# Side-chain replacements in a minibinder against a DUF4176 protein

The target was a DUF4176 domain-containing protein from Lactobacillales: MMKLLPIGTIIILENGTQELMITARYPLYDNEGEIGYFDYAGCLYPQGMTSEENYFFNQEDIKKVIFTGYESLEEIELRKNILEQIQTTSYKKINIKEALD

The starting design was a 93-residue minibinder: GETITSIVKTAEDLQAVIDELKSIDGEVRAEGRSAKNPLFNFTASGPKAKESAIRILESILKEAEEAAEEFGFSEEDLEDFFGNLTVTITVLN

A model of the two together, with the target as the first chain:
Amino acid sequence: MMKLLPIGTIIILENGTQELMITARYPLYDNEGEIGYFDYAGCLYPQGMTSEENYFFNQEDIKKVIFTGYESLEEIELRKNILEQIQTTSYKKINIKEALD
Amino acid sequence: GETITSIVKTAEDLQAVIDELKSIDGEVRAEGRSAKNPLFNFTASGPKAKESAIRILESILKEAEEAAEEFGFSEEDLEDFFGNLTVTITVLN
Repeated sequence: MMKLLPIGTIIILENGTQELMITARYPLYDNEGEIGYFDYAGCLYPQGMTSEENYFFNQEDIKKVIFTGYESLEEIELRKNILEQIQTTSYKKINIKEALD
Repeated sequence: GETITSIVKTAEDLQAVIDELKSIDGEVRAEGRSAKNPLFNFTASGPKAKESAIRILESILKEAEEAAEEFGFSEEDLEDFFGNLTVTITVLN
């Protein structure tokens, strides 16, 4: 069972070598008119959010977790709330193959 | 480019952001961040970013209206539902 990774986690994608930092969990995405979500969005590490590039991916697209972000008590509580919300969402999960053309 | 940040507390606030996006000529970058409801986070960039941001925001408005009707939200409940949602629009040259 995969845990929802905290903000600030650094990963490498299956099809890449660049380190990405997670900046959002369950972001909405407009997949050609159909609104759905990915598990994560991230930016290049260590460059950060340069306003022009945002990377969307799912748990299954992660090759390696380099560094797990800080897990405060507030993060642990937020994670529980997020996981409850995602169980009842009307939005559908998007696979990376479908979205990134 | 100019950057406009809007705080969304009500359905009317959200509709106003949608209307503003529709009024902007040219390419934009749009970003939504919610502190308490990450399912409202988004980033829209590229040549279709305006259209995508509008569709995403309209979807959020629909979710908010449906939840408010189903659960009988007060104004405070709706504000909590948006979870401190802010929408940032950057007009590109």

The site combined target strand residues, including Leu28, Asp30, Ile35 and Asn54, with a helical face carrying Ile82, Gln85 and Ile86 and loops around Ser51 and Tyr91. The binder met it with its second and third strands, the loop between them, and its second helix. All structures and binding effects here were computed, so however plausible, they are not measurements.

Each candidate carried one replacement in the template, meaning the best design up to that point.

## The binder's loop and its neighboring strand and helix

Where binder Leu39 was changed to Phe, predicted affinity was preserved. This loop leucine had rested against target Tyr26, Gln85 and Ile86. The ring left Gln85 but also reached target Leu28, Tyr37, Thr89 and Tyr91, and binder Ser45 gained a hydrogen bond to the backbone of target Glu52. The contacts did not explain why so much extra packing brought no benefit, and leucine stayed.

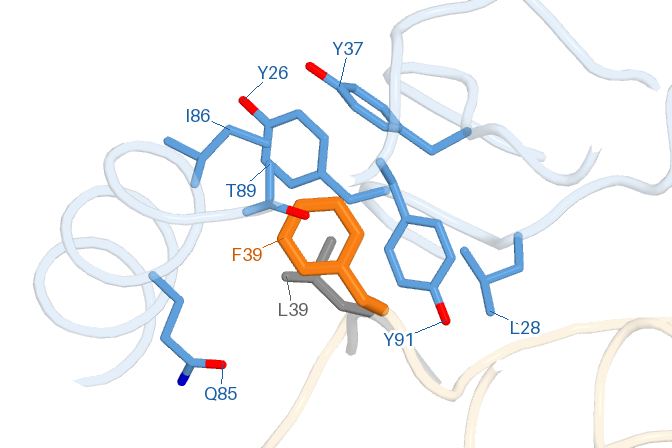
Binder Leu39 to Phe, with the old side chain gray, the new one orange, and target residues including Tyr26, Tyr37 and Ile86 blue. The close-ups each come from a single predicted structure, whose polar contacts are dashed; a bond that most other predictions lack is treated as absent in the text.

Modelled binding improved with Thr43 to Gln, in the binder's third strand. Threonine had simply leaned on target Asn54, whereas glutamine hydrogen-bonded to it. The longer side chain probably made better use of a surface that threonine reached poorly. This candidate became the template.

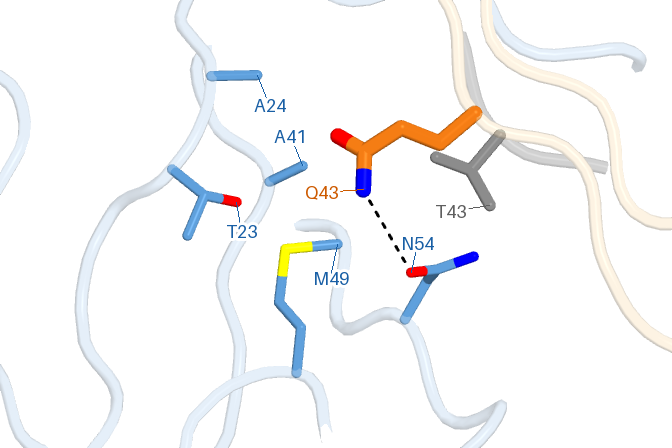
Binder Thr43 to Gln, with target Ala24, Met49 and Asn54.

Ile60 to Val, in the binder's second helix, left predicted binding essentially unchanged. Isoleucine had packed against target Leu28, while valine, one carbon smaller, only grazed that residue and target Tyr91. A little lost packing was apparently affordable here, but the template kept isoleucine.

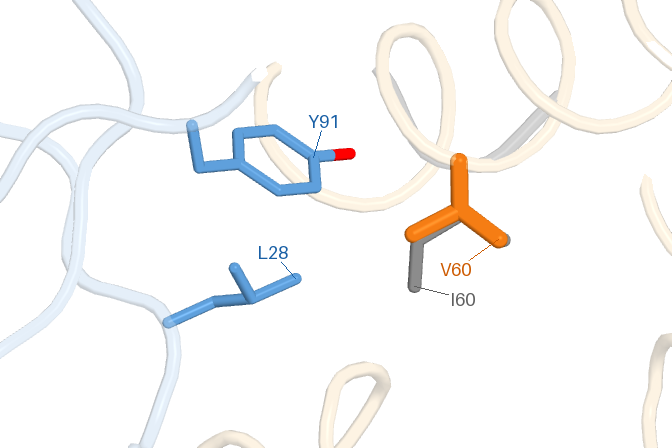
Binder Ile60 to Val, with target Leu28 and Tyr91.

Relative to the template, Pro38 to Tyr in the binder's loop raised computed affinity. Proline had contacted target Ile82. Tyrosine kept that contact, extended to target Leu78, and made a backbone hydrogen bond to target Gln85. Next door, binder Leu39 traded target Tyr26 for Tyr37 and Thr89. The ring plausibly covered more of the hydrophobic helix face, and removing proline may also have let the backbone settle differently. Tyr38 was carried forward alongside Gln43.

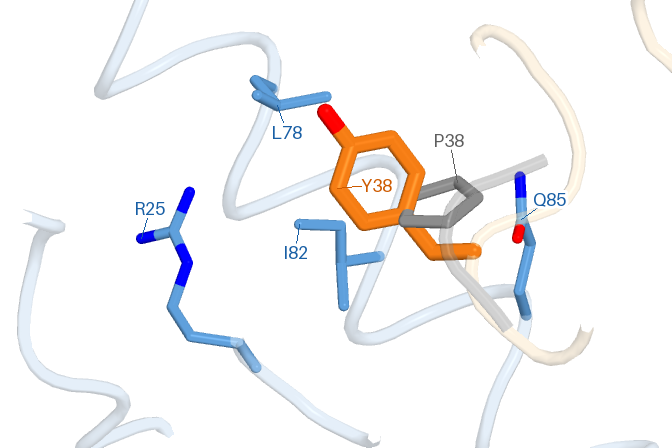
Binder Pro38 to Tyr, with target Arg25, Leu78, Ile82 and Gln85.

## The target's Ser51 loop and Asp30 strand

After Arg29 to Phe, in its second strand, the binder was expected to bind about as before. In the template, arginine lay against target Ser51 and formed a salt bridge with target Glu52. Phenylalanine kept only the Ser51 contact, but binder Glu27 also no longer sat close to the negative charge of Glu52. Losing an attraction and a repulsion together may have evened out. The template was unchanged.

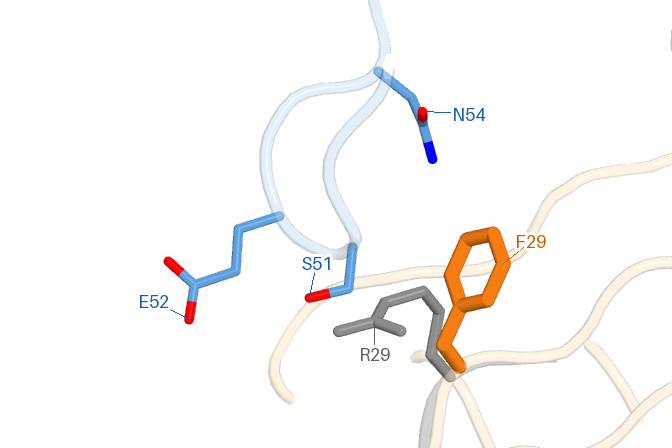
Binder Arg29 to Phe, with target Ser51, Glu52 and Asn54.

The affinity prediction for binder Arg29 to Met came out flat. Methionine also held on to target Ser51, with both the salt bridge and the like-charge pairing gone. A flexible nonpolar chain thus seemed to serve about as well as a ring, and it was not adopted.

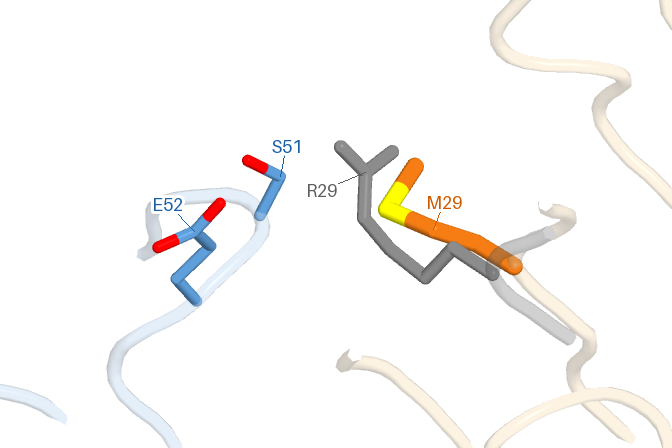
Binder Arg29 to Met, with target Ser51 and Glu52.

With Ser52 to Val in the binder's second helix, predicted affinity fell sharply. The serine hydroxyl had hydrogen-bonded to target Asp30. Valine still touched that residue, but probably covered the carboxylate without giving it a polar partner. Farther away, binder Asn41 lost its backbone-to-backbone hydrogen bond with target Leu28, and binder Tyr38 and Leu39 lost target Leu78 and Gln85, respectively. New packing against target Tyr26 and Tyr91 evidently did not compensate, so serine stayed.

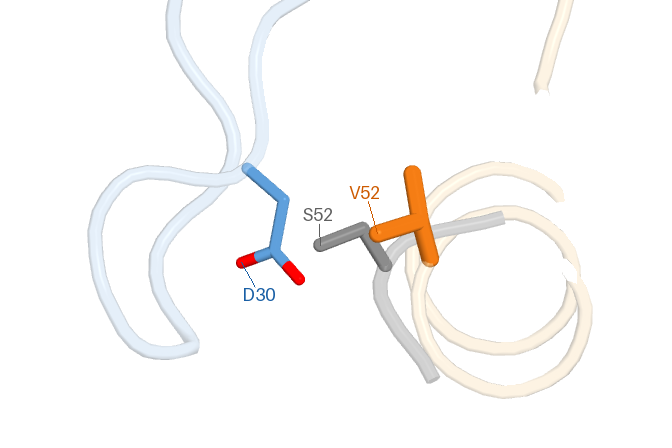
Binder Ser52 to Val, with target Asp30.

Modelled binding was severely impaired by Ile56 to Gln, one turn along the same binder helix. Isoleucine had nestled among target Leu28, Tyr29, Asp30 and Ile35. Glutamine retained only Asp30 and Ile35, and binder Phe42 also came away from target Leu28, although the helix gained contacts with target Tyr91. A polar amide was likely costly to bury in this largely nonpolar spot. The candidate was dropped.

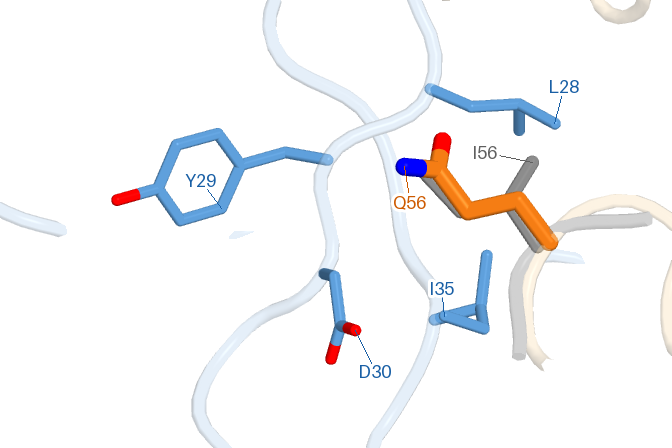
Binder Ile56 to Gln, with target Leu28, Tyr29, Asp30 and Ile35.

Binder Ile56 to Arg greatly weakened predicted binding. The complex could not be modelled reliably, so there were no new contacts to compare with isoleucine's. Nearby target Asp30 might have looked like an invitation for a positive charge, but both replacements suggested that this position needed compact hydrophobic packing. Isoleucine remained.

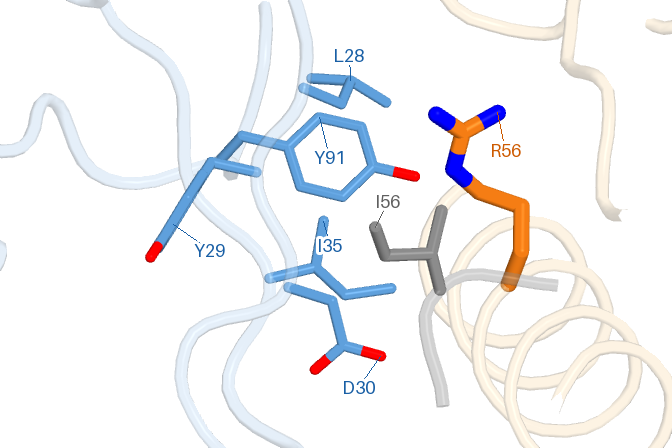
Binder Ile56 to Arg, with target Leu28, Asp30, Ile35 and Tyr91.

Measured only by prediction, binder Arg29 to Tyr kept affinity at the template's level. Tyrosine gave up arginine's contacts with target Ser51 and Glu52 and merely brushed target Met49. The close approach of binder Glu27 to target Glu52 disappeared again, possibly offsetting the loss. Arginine was retained.

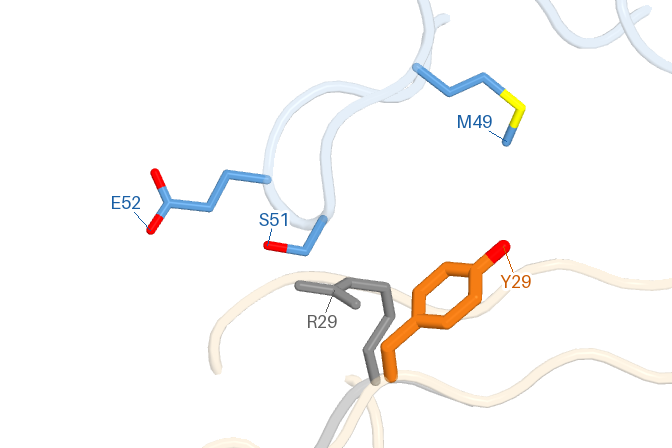
Binder Arg29 to Tyr, with target Met49, Ser51 and Glu52.

After Arg29 to Ser, the binder was predicted to hold the target much as before. Serine made no lasting contact with the target, the like-charge pairing was again absent, and binder Ser59 picked up packing against target Tyr91. With such different side chains performing alike, position 29 appeared to contribute little on balance. The template stayed as it was.

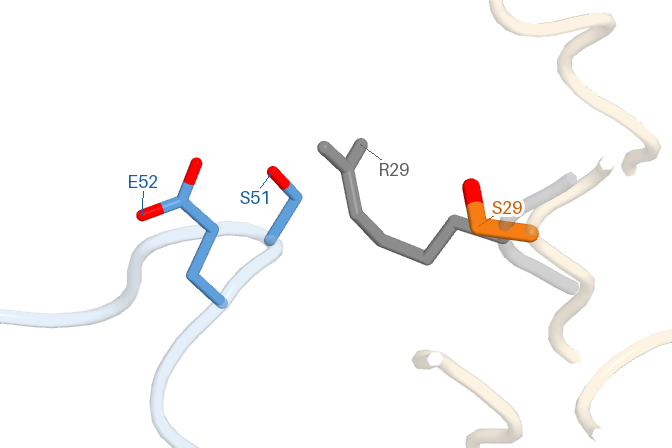
Binder Arg29 to Ser, with target Ser51 and Glu52.

## The target surface from Ala24 to Leu28

For binder Gln43 to Phe, the affinity prediction went up. The hydrogen bond to target Asn54 gave way to ring packing against target Ala24 and Pro27, while binder Leu39 lost touch with target Thr89. Covering this nonpolar patch was probably worth more than a hydrogen bond for which water could compete. The new template carried Phe43 and Tyr38.

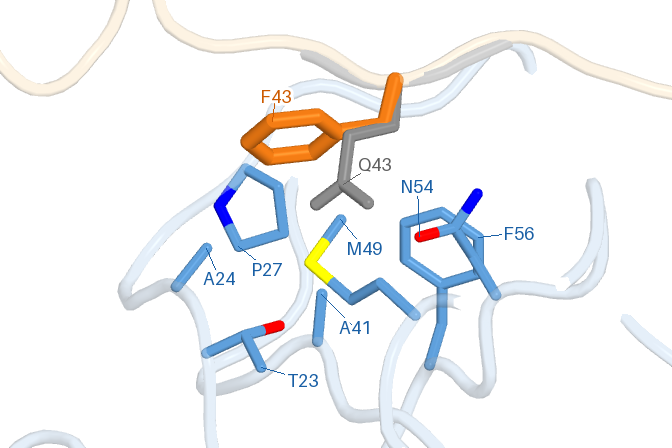
Binder Gln43 to Phe, with target Ala24, Pro27, Asn54 and Phe56.

Where binder Phe43 was changed to Met, computed affinity held steady. Methionine covered target Ala24 and Pro27 as the ring had, and also reached target Phe56. This suggested that the patch rewarded a sizeable hydrophobic group, aromatic or not. Phenylalanine stayed in the template.

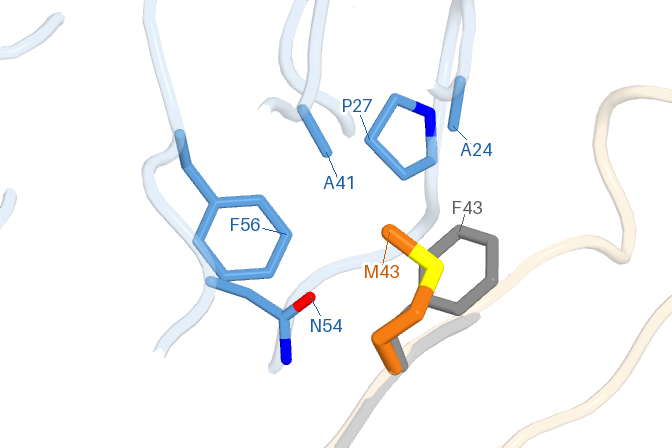
Binder Phe43 to Met, with target Ala24, Pro27 and Phe56.

Predicted binding was impaired by Phe42 to Tyr, in the binder's third strand. Both rings rested on target Leu28, so the contacts did not account for the difference. The added hydroxyl may have been awkward to accommodate, but that was only a guess. The replacement was discarded.

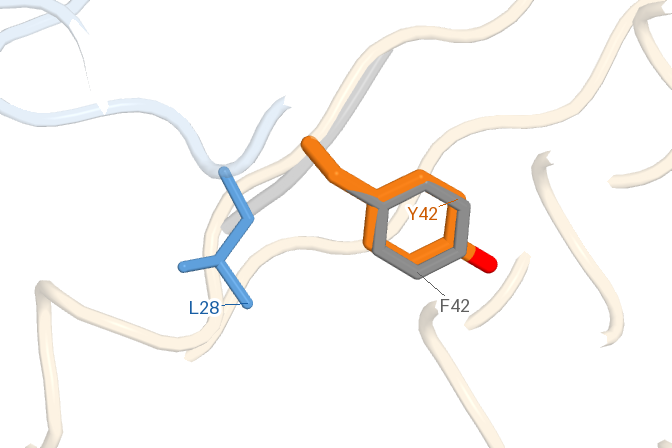
Binder Phe42 to Tyr, with target Leu28.

Tyr38 to Glu, in the binder's loop, weakened modelled binding. Glutamate still touched target Leu78 and Ile82 and added a salt bridge to target Arg25, while binder Leu39 and Phe43 gained some packing. However, the backbone hydrogen bonds from binder positions 36 and 38 to target Gln85 vanished, as did the bond from binder Ser45 to the backbone of target Glu52. The charge pair probably could not repay those losses and the removal of a ring from a hydrophobic face. Tyrosine was kept.

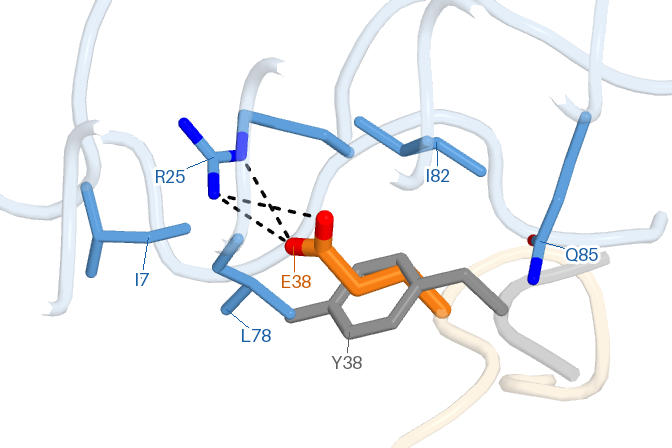
Binder Tyr38 to Glu, with target Arg25, Leu78, Ile82 and Gln85.

## The target loops at Glu52 and Tyr91

Compared with the template, Leu92 to Pro near the binder's C-terminus left expected affinity about level. Leucine had only skimmed target Glu52, and proline made no consistent contact. There was presumably little to lose at this loop position, and the replacement was not carried forward.

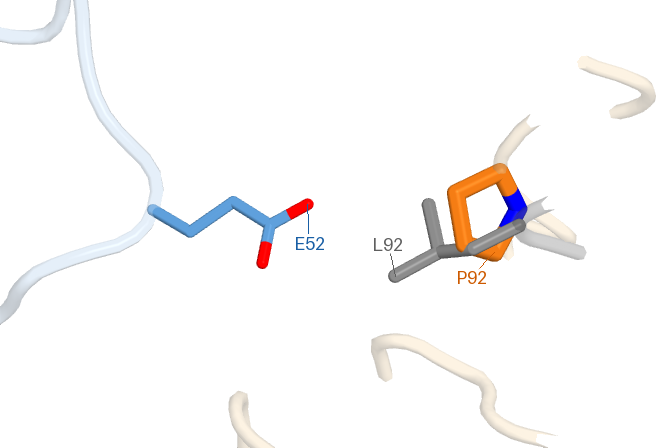
Binder Leu92 to Pro, with target Glu52.

After Glu63 to Trp in its second helix, the binder was predicted to bind far more loosely. Glutamate had hydrogen-bonded to target Ser90 while lying against target Tyr91. Tryptophan kept only the packing, and binder Leu39 lost contact with target Tyr37. The missing hydrogen bond, the rigid bulk of the indole, or both may have been responsible. Glutamate remained.

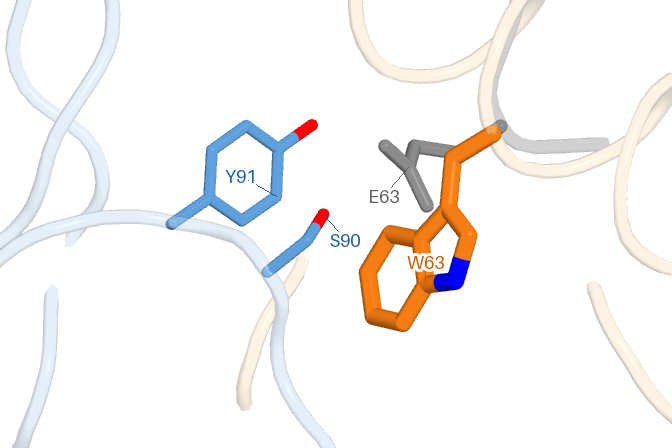
Binder Glu63 to Trp, with target Ser90 and Tyr91.

Binder Glu63 to Arg registered no clear change in predicted affinity. Despite its opposite charge, arginine reproduced the hydrogen bond to target Ser90 and the packing against target Tyr91, and binder Leu39 regained target Thr89. A flexible chain with a hydrogen-bonding tip therefore seemed to matter more than the sign of the charge. The template kept glutamate.

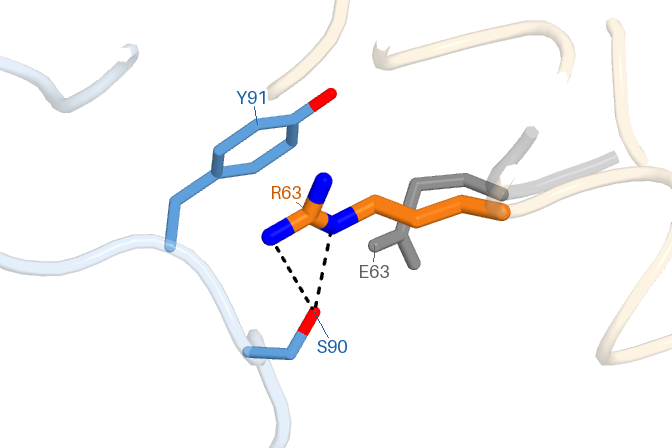
Binder Glu63 to Arg, with target Ser90 and Tyr91.

## The interface as a whole

The best design combined Pro38 to Tyr with Thr43 to Phe, the latter reached by way of glutamine. It had a confidently modelled interface and was predicted to bind far better than the starting design.

Its sequence was: GETITSIVKTAEDLQAVIDELKSIDGEVRAEGRSAKNYLFNFFASGPKAKESAIRILESILKEAEEAAEEFGFSEEDLEDFFGNLTVTITVLN

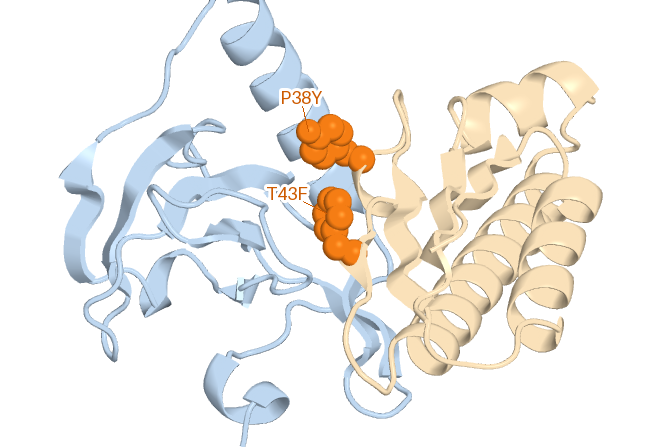
The final complex, with the target pale blue, the binder pale orange, and the changed binder side chains Tyr38 and Phe43 as orange spheres.

The predictions favored a binder that covered the target's nonpolar patches while preserving the hydrogen bonds beside them. That meant tyrosine at binder position 38 over target Leu78 and Ile82, with the loop backbone bonded to target Gln85, and phenylalanine or methionine at position 43 over target Ala24 and Pro27. Around target Leu28, they favored binder Ile56 and Phe42, alongside the backbone pairing made by binder Asn41. The preferred polar partners were serine at binder position 52 for target Asp30, and glutamate or arginine at position 63 for target Ser90.

Binder positions 29 and 92 tolerated every replacement tried, and phenylalanine at 39 or valine at 60 made little predicted difference. The binder changes that the predictions argued against most strongly were a polar or charged residue at 56, valine at 52 and tryptophan at 63, followed by tyrosine at 42 and glutamate at 38.